User: How does an antibody hold a site where a greasy helical surface sits right beside a cluster of positive charge? Oily side chains suit the first and acids suit the second, but both must fit at once. The target is a DUF6398 domain-containing protein from Pseudomonadota, and the binder is an antibody Fv.

Target: MPQRIPKAMAEKFAAITTLTDAFCDEKLNDEYREMIHQVVGALARKRPSPLLRGTEKVWAAGAVHAVGRINFLDDPSHVNTD

Starting design, heavy chain then light chain: VH: QVQLQESGPGLVKPSETLSLTCTVSGGSINNVVDEWGWIRQPPGKGLEWIGSIYVIGVAFYNPSLKSRVTISVDTSKNQFSLKMNSMTAADTAVYYCARWDYEPSEDDDSGLEPFDPYWGQGTLVTVSS VL: QSALTQPPSVSGAPGQRVAISCTGSSANIGAGNDVHWYQQLPRTAPKLLIYGNSKRASGVPDRFSGSQSGTSASLVITGLQPEDEADYFCQSWDDSLDAAVFGTGTKVTVL

Predicted complex (target, then binder):
């Protein structure tokens, strides 16, 4: 699968997903890990990316909490398939 | 077409809390890349960003307002909202809700470029005894 | 004090060129944060005109162009038309305020 993360955002993406991956290893599972990666990856592709604002911890916490609250798979086409 | 409509009181007493809701129709609030915001404009004056929220729950606020503002999203109602405490006459303004949408770049499939944002029509909020 | 300062007004005859400056600082435009421009017609909500310093939003005519240099940005309208009479606002992100900031606004008058 082709890389979806802009090169300029690779460090920020990795910093956030390192935190969420650790949480998924302890508390969740690989399905949630993949959903979180898709969410963070979509935000990383924005121009400009909001991930540059705030802290990695805030974004990591938001992504983890959102995965269980919202069904972001209902219509991912705006993010993934355009 | 996506449409946004502000609802809430047009008149608020000093020191009380403003509560506004933006209802989204013709589209879903569940897109993780969309930014949902509140902007205000005092009569005859410029625009002031109040804050923005992403559906995942991450919000950003104008620091001059942050101590008295909360923005939240309710995905089950397809709505997002603004609460602003301790209103004063200086807070009299037209309040707009807005969505900043993004779509793939025509030149670069890896990036998401800004798209013309959808704005509500605005609602005048007057702070008066 | 606005983080982004614009002239209060500019004017020109039909067909002429007008330019609107947006003066920021090292915390916003000078930090490499993009400048966006909005057009606000009387009694309407603002509409995105220019994004990413210089890219035109969908449907925006070629006579609108944006640029950025140093801590400042500029919106240029060539071939000024009567329908261009509006308020124009620049907008950027300010790293020290951690906030979106709008310019003070410029009224364009077509003579």

Reply: Everything here is computed, not measured: the structures are models, and each outcome is a prediction of binding taken from a model's own scoring of the interface. Residues are numbered straight along each chain. In the starting model, heavy-chain Val32, Val33, Tyr54, Ile56 and Val58 cover the greasy part, around the target's Val39, Ala42, Leu43 and Trp59. Heavy-chain Asp108 and Glu113 form salt bridges with the target's Arg47.

User: Take a mutant with three heavy-chain edits: leucine in place of Val32, aspartate in place of Tyr54 and isoleucine in place of Leu112. How does it fare?

Reply: Val32 touches the target's Val39. Tyr54 lies against Leu43, Lys46, Pro50 and Trp59 and hydrogen-bonds to Lys46, while Leu112 pairs backbone to backbone with Arg45 and Arg47. The mutant is strongly disfavored by the calculation, so the starting design remains the running best. The model gives no reliable placement for the new residues. Losing the tyrosine's broad ring may matter, but the three edits can't be separated.

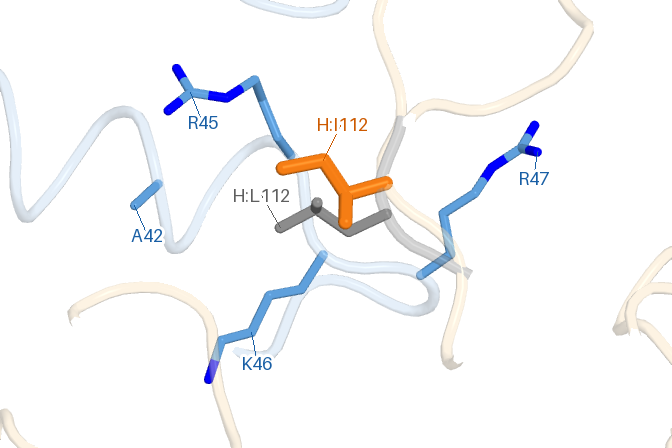
Isoleucine (orange) in place of heavy-chain Leu112 (gray), with the target's Ala42, Arg45, Lys46 and Arg47 in blue. The close-ups each come from a single predicted structure, whose polar contacts are dashed; some don't hold up in repeat predictions, and the text doesn't count them.

User: Next, threonine in place of heavy-chain Ser110 and glutamate in place of heavy-chain Gly111?

Reply: Both old residues make only loose contact, Ser110 near the target's Arg4 and Arg45, Gly111 near Arg45 and Arg47. Binding is predicted to stay about level, and the pair is not carried forward. Thr110 now rests on Arg4, and its backbone hydrogen-bonds to Arg45. Glu111 forms a salt bridge with Arg47, but that arginine already has acidic partners, so another may add little.

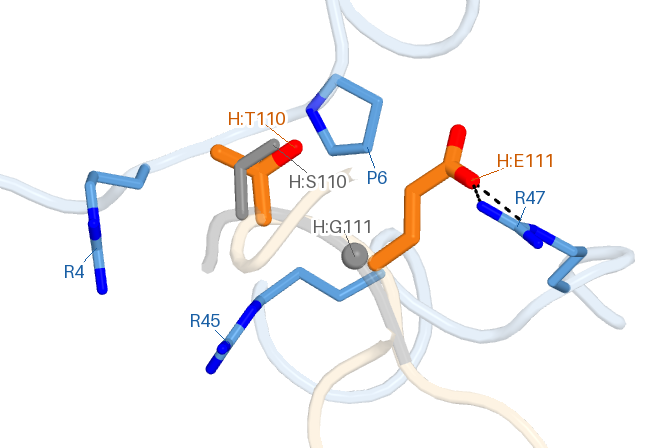
Threonine in place of heavy-chain Ser110 and glutamate in place of Gly111, near the target's Arg4, Pro6, Arg45 and Arg47.

User: What about alanine in place of Tyr54, arginine in place of Val58 and valine in place of Asp101, all in the heavy chain?

Reply: Tyr54 has the contacts already described, Val58 sits against the target's Val58 and Trp59, and Asp101 has no steady contact. This mutant is predicted to destabilize the complex severely, and the running best is unchanged. No trustworthy pose shows what replaces those contacts. A plausible reason is that greasy surface is given up at 54 and 58, though the blame can't be divided.

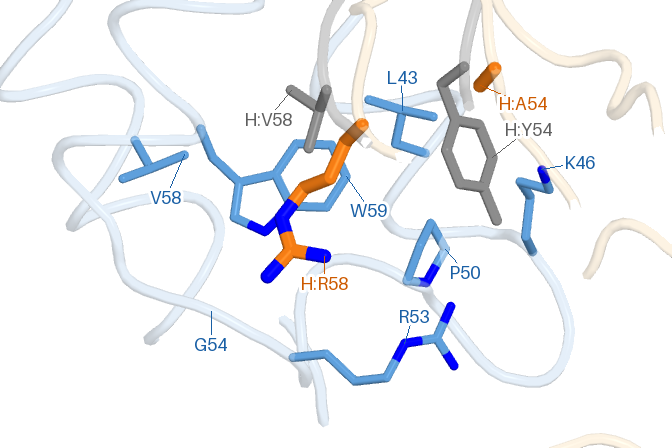
Alanine in place of heavy-chain Tyr54 and arginine in place of Val58, around the target's Leu43, Lys46, Pro50, Arg53, Gly54, Val58 and Trp59.

User: And glutamate in place of heavy-chain Gly111 as a single edit?

Reply: Gly111 has no side chain to offer and only grazes the target's Arg45 and Arg47. The calculation is indifferent: the mutant comes out level with the running best, which stays. Glu111 does form the salt bridge with Arg47. With Asp108 and Glu113 already nearby, the extra negative charge is probably redundant.

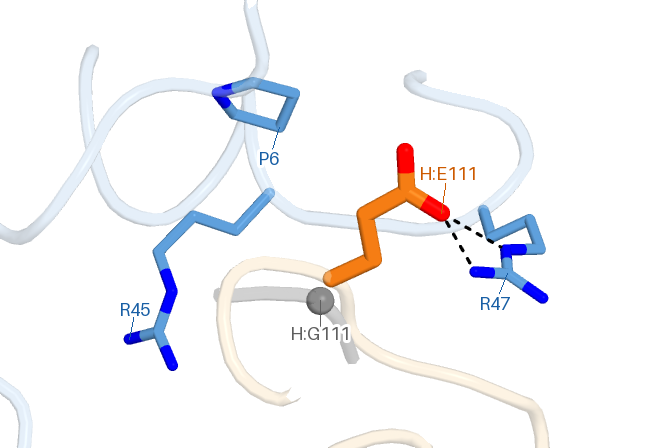
Glutamate in place of heavy-chain Gly111, near the target's Pro6, Arg45 and Arg47.

User: Now three neighboring heavy-chain edits: proline in place of Asp109, aspartate in place of Ser110 and glutamate in place of Gly111?

Reply: Asp109 has no steady contact, and the other two touch the target only lightly. Together, these edits are favored by the calculation, and the mutant becomes the running best. Asp110 forms a salt bridge with the target's Arg4, Glu111 forms one with Arg47, and the backbones of Pro109 and Asp110 hydrogen-bond to Arg45. Added negative charge facing arginines is a likely help. Since Glu111 is neutral by itself, the gain seems to need Pro109, Asp110 or the combination.

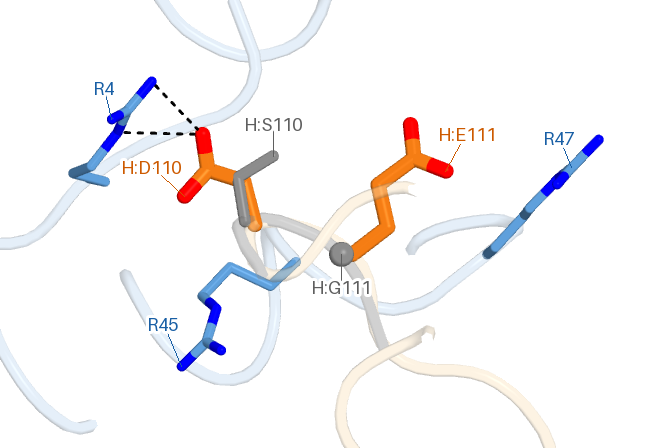
Aspartate in place of heavy-chain Ser110 and glutamate in place of Gly111, near the target's Arg4, Arg45 and Arg47.

User: On that background, how about glutamate in place of heavy-chain Asp116 and methionine in place of light-chain Ala100?

Reply: Neither old residue has a steady contact with the target. The mutant is predicted neither to boost nor to diminish binding, so the running best stands. The new residues don't reach the target either, which fits the flat result. Elsewhere, heavy-chain Tyr102 gains a hydrogen bond to the target's Lys46, while Tyr54 loses its contact with Trp59.

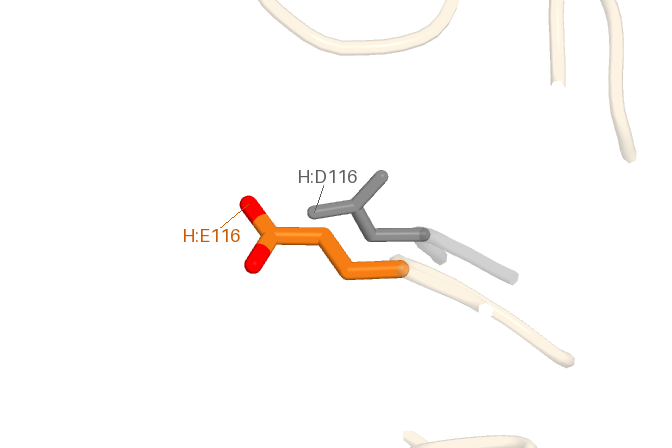
Glutamate in place of heavy-chain Asp116, with no target residue close enough to be drawn.

User: Then asparagine in place of light-chain Asp34?

Reply: In the running best, Asp34 forms a salt bridge with the target's Arg47. Removing its charge leaves predicted binding essentially unchanged, and the edit isn't adopted. Asn34 stays near Arg47 without a firm contact, and heavy-chain Glu111 now also touches Pro6. Arg47 probably tolerates the loss because heavy-chain acids still surround it.

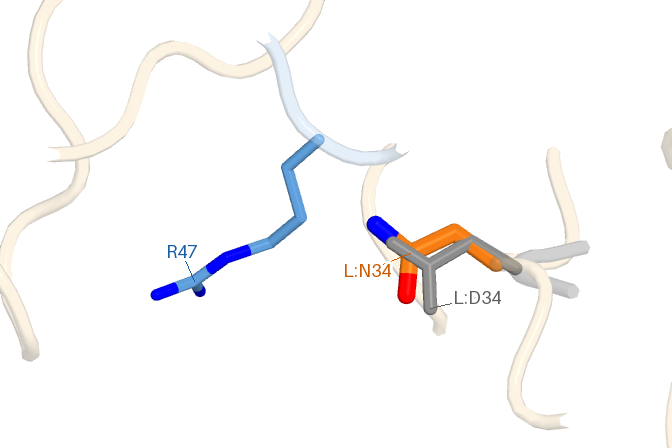
Asparagine in place of light-chain Asp34, near the target's Arg47.

User: And threonine in place of light-chain Asp98?

Reply: Asp98 is only loosely near the target's Arg53. The calculation neither favors nor disfavors the change, and the running best keeps its aspartate. Thr98 rests more firmly on Arg53 but carries no charge, so one small advantage may offset the other.

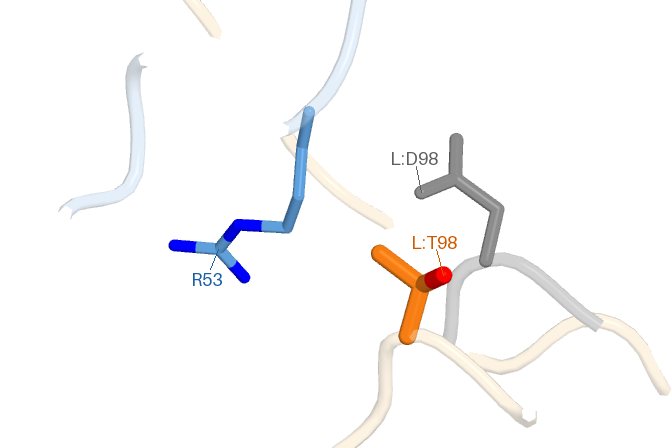
Threonine in place of light-chain Asp98, beside the target's Arg53.

User: What happens with threonine in place of heavy-chain Val32 and serine in place of heavy-chain Val33?

Reply: Val32 covers the target's Val39. Val33 touches Ala42 and Lys46, and its backbone hydrogen-bonds to Lys46. The double mutant is predicted to diminish binding greatly, so it is dropped. Its contacts can't be read with confidence. Weaker greasy contact with the helix is a likely factor, but the data don't say which edit matters more.

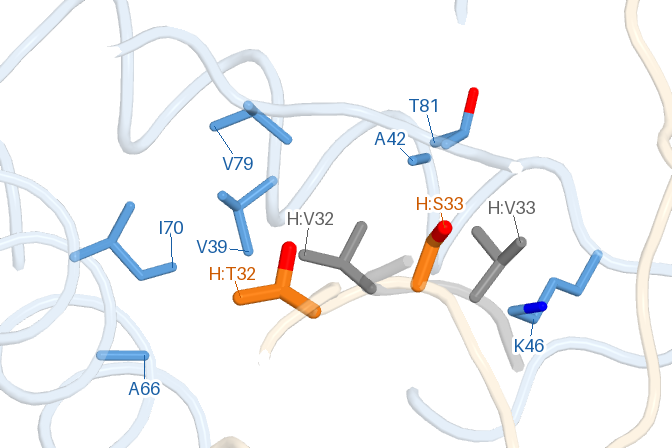
Threonine in place of heavy-chain Val32 and serine in place of Val33, near the target's Val39, Ala42, Lys46, Ala66, Ile70, Val79 and Thr81.

User: Consider threonine in place of Val33, serine in place of Phe60 and glutamate in place of Asp110, all in the heavy chain?

Reply: Val33 has the contacts just given, Phe60 lies on the target's Arg53 and Trp59, and Asp110 holds Arg4 by a salt bridge. The complex is predicted to be about as stable as before, and the running best stays. Thr33 and Glu110 keep their predecessors' contacts, while Ser60 leaves only a loose touch on Arg53. Threonine is close to valine in size, which may be why position 33 copes.

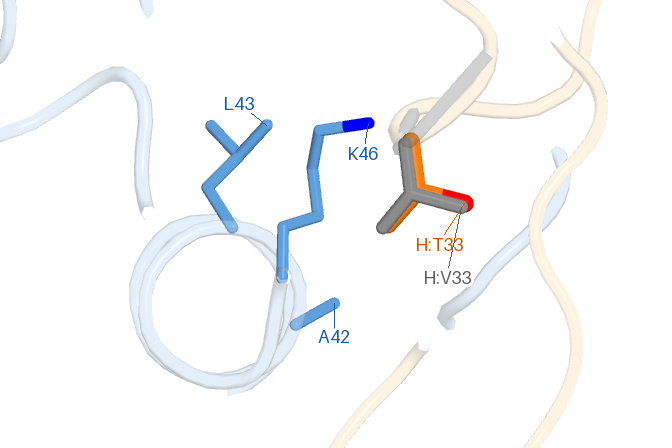
Threonine in place of heavy-chain Val33, near the target's Ala42, Leu43 and Lys46.

User: Leucine in place of heavy-chain Pro114?

Reply: Pro114 has no steady contact with the target. The edit is predicted to boost binding, and the mutant becomes the running best. Leu114 makes no steady contact either, so the interface doesn't explain the gain. An effect on the loop's own shape is possible, but unproven.

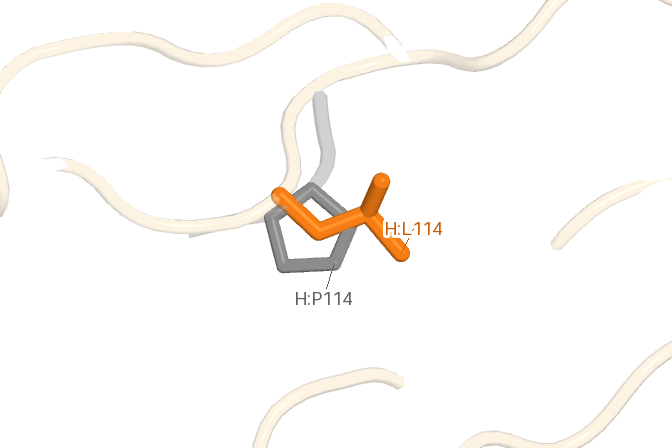
Leucine in place of heavy-chain Pro114, with no target residue close enough to be drawn.

User: Next come threonine in place of Ile56, alanine in place of Ser105 and proline in place of Glu111, again in the heavy chain?

Reply: Ile56 sits against the target's Trp59 and Ala66, Ser105 is loosely near Arg47, and Glu111 forms a salt bridge with Arg47. This mutant is heavily disfavored by the calculation, and none of it is kept. The model offers no dependable new contacts. Swapping greasy isoleucine for a more polar residue is one plausible cause, but the edits came together.

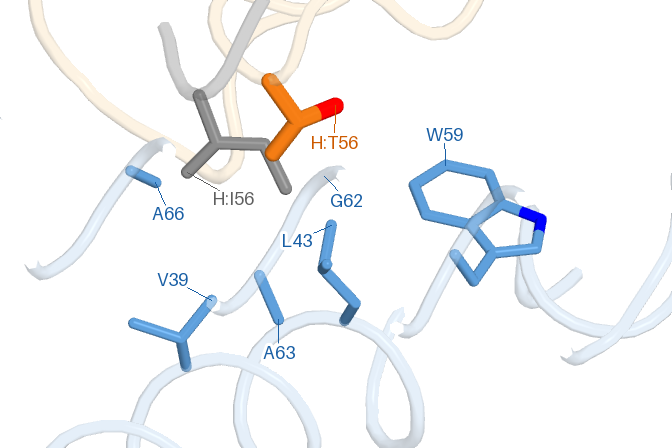
Threonine in place of heavy-chain Ile56, near the target's Val39, Leu43, Trp59, Gly62, Ala63 and Ala66.

User: Glutamine in place of heavy-chain Asn31, with glutamate in place of heavy-chain Tyr54?

Reply: Asn31 has no steady contact, while Tyr54 touches the target's Leu43, Lys46, Pro50 and Trp59 and hydrogen-bonds to Lys46 and Arg53. The pair is predicted to destabilize the complex, and the running best is retained. Glu54 gains a salt bridge with Lys46 and still reaches Pro50 and Trp59, but loses Leu43. The new charge pair probably doesn't repay the lost aromatic ring, though Gln31 may contribute.

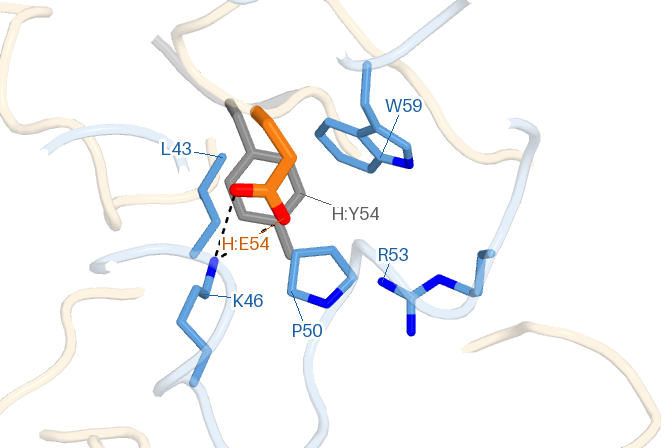
Glutamate in place of heavy-chain Tyr54, near the target's Leu43, Lys46, Pro50, Arg53 and Trp59.

User: Valine in place of heavy-chain Asp101 and methionine in place of light-chain Ala100?

Reply: Neither old residue steadily touches the target. The mutant is favored by the calculation and becomes the running best. The new side chains make no steady contact either, although heavy-chain Val32 now also meets the target's Val79. The contacts don't show why this helps, or which edit is responsible.

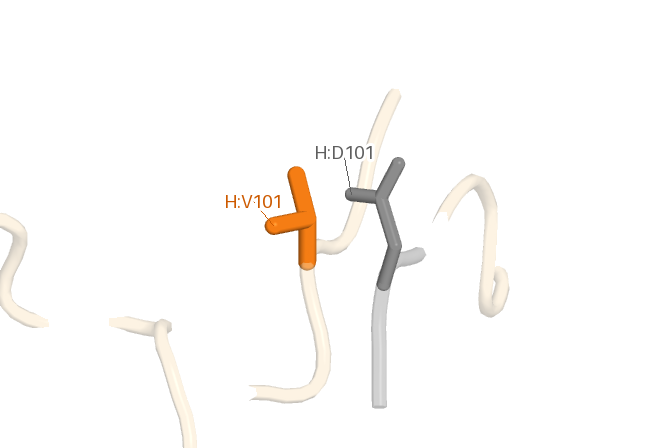
Valine in place of heavy-chain Asp101, with no target residue close enough to be drawn.

User: And asparagine in place of heavy-chain Tyr54, as a single edit?

Reply: Tyr54 here covers the target's Leu43, Lys46 and Pro50 and hydrogen-bonds to Lys46. The edit is predicted to diminish binding, so Tyr54 stays. Asn54 has only a loose touch on Trp59, and heavy-chain Val33 and Val58 each lose a contact. Asparagine is probably too small and polar to replace the ring.

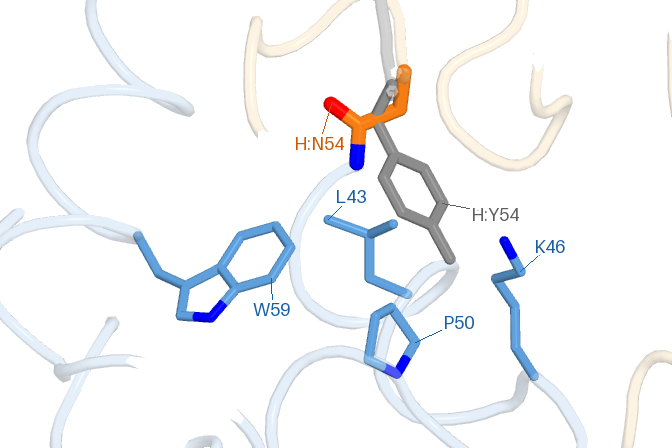
Asparagine in place of heavy-chain Tyr54, near the target's Leu43, Lys46, Pro50 and Trp59.

User: Which design stands at the end, and what does this target want from a binder?

Reply: The overall best carries valine at 101, proline at 109, aspartate at 110, glutamate at 111 and leucine at 114 in the heavy chain, and methionine at 100 in the light chain. It is predicted to bind far better than the start, with moderate confidence in its modelled interface.

Final design, heavy chain then light chain: VH: QVQLQESGPGLVKPSETLSLTCTVSGGSINNVVDEWGWIRQPPGKGLEWIGSIYVIGVAFYNPSLKSRVTISVDTSKNQFSLKMNSMTAADTAVYYCARWVYEPSEDDPDELELFDPYWGQGTLVTVSS VL: QSALTQPPSVSGAPGQRVAISCTGSSANIGAGNDVHWYQQLPRTAPKLLIYGNSKRASGVPDRFSGSQSGTSASLVITGLQPEDEADYFCQSWDDSLDAMVFGTGTKVTVL

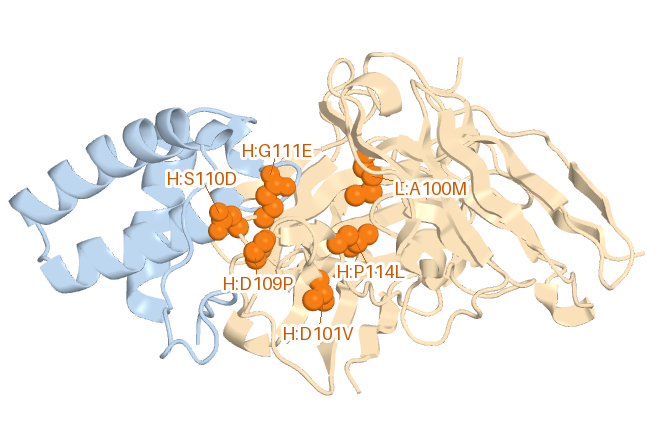
The whole final complex, target pale blue and binder pale orange, with the side chains that differ from the start as orange spheres.

The predictions favor a large aromatic with a polar end at heavy-chain 54: alanine, aspartate, glutamate and asparagine all do worse there, and asparagine does so alone. They also favor greasy side chains at 32, 56 and 58 against the helices, though changes there were tested only in groups. Position 33 seems to accept threonine, and Phe60 may be dispensable.

Around the target's Arg47, acids fit, but returns diminish: Glu111 alone adds nothing, and light-chain Asp34 can lose its charge. The favored change at 109 to 111 works as a set. Leucine at 114 helps by itself, for reasons the contacts don't show.

What the predictions advise against is shrinking Tyr54 or trading it for an acid. More tentatively, they warn against polar residues at 32 and 56, or arginine at 58.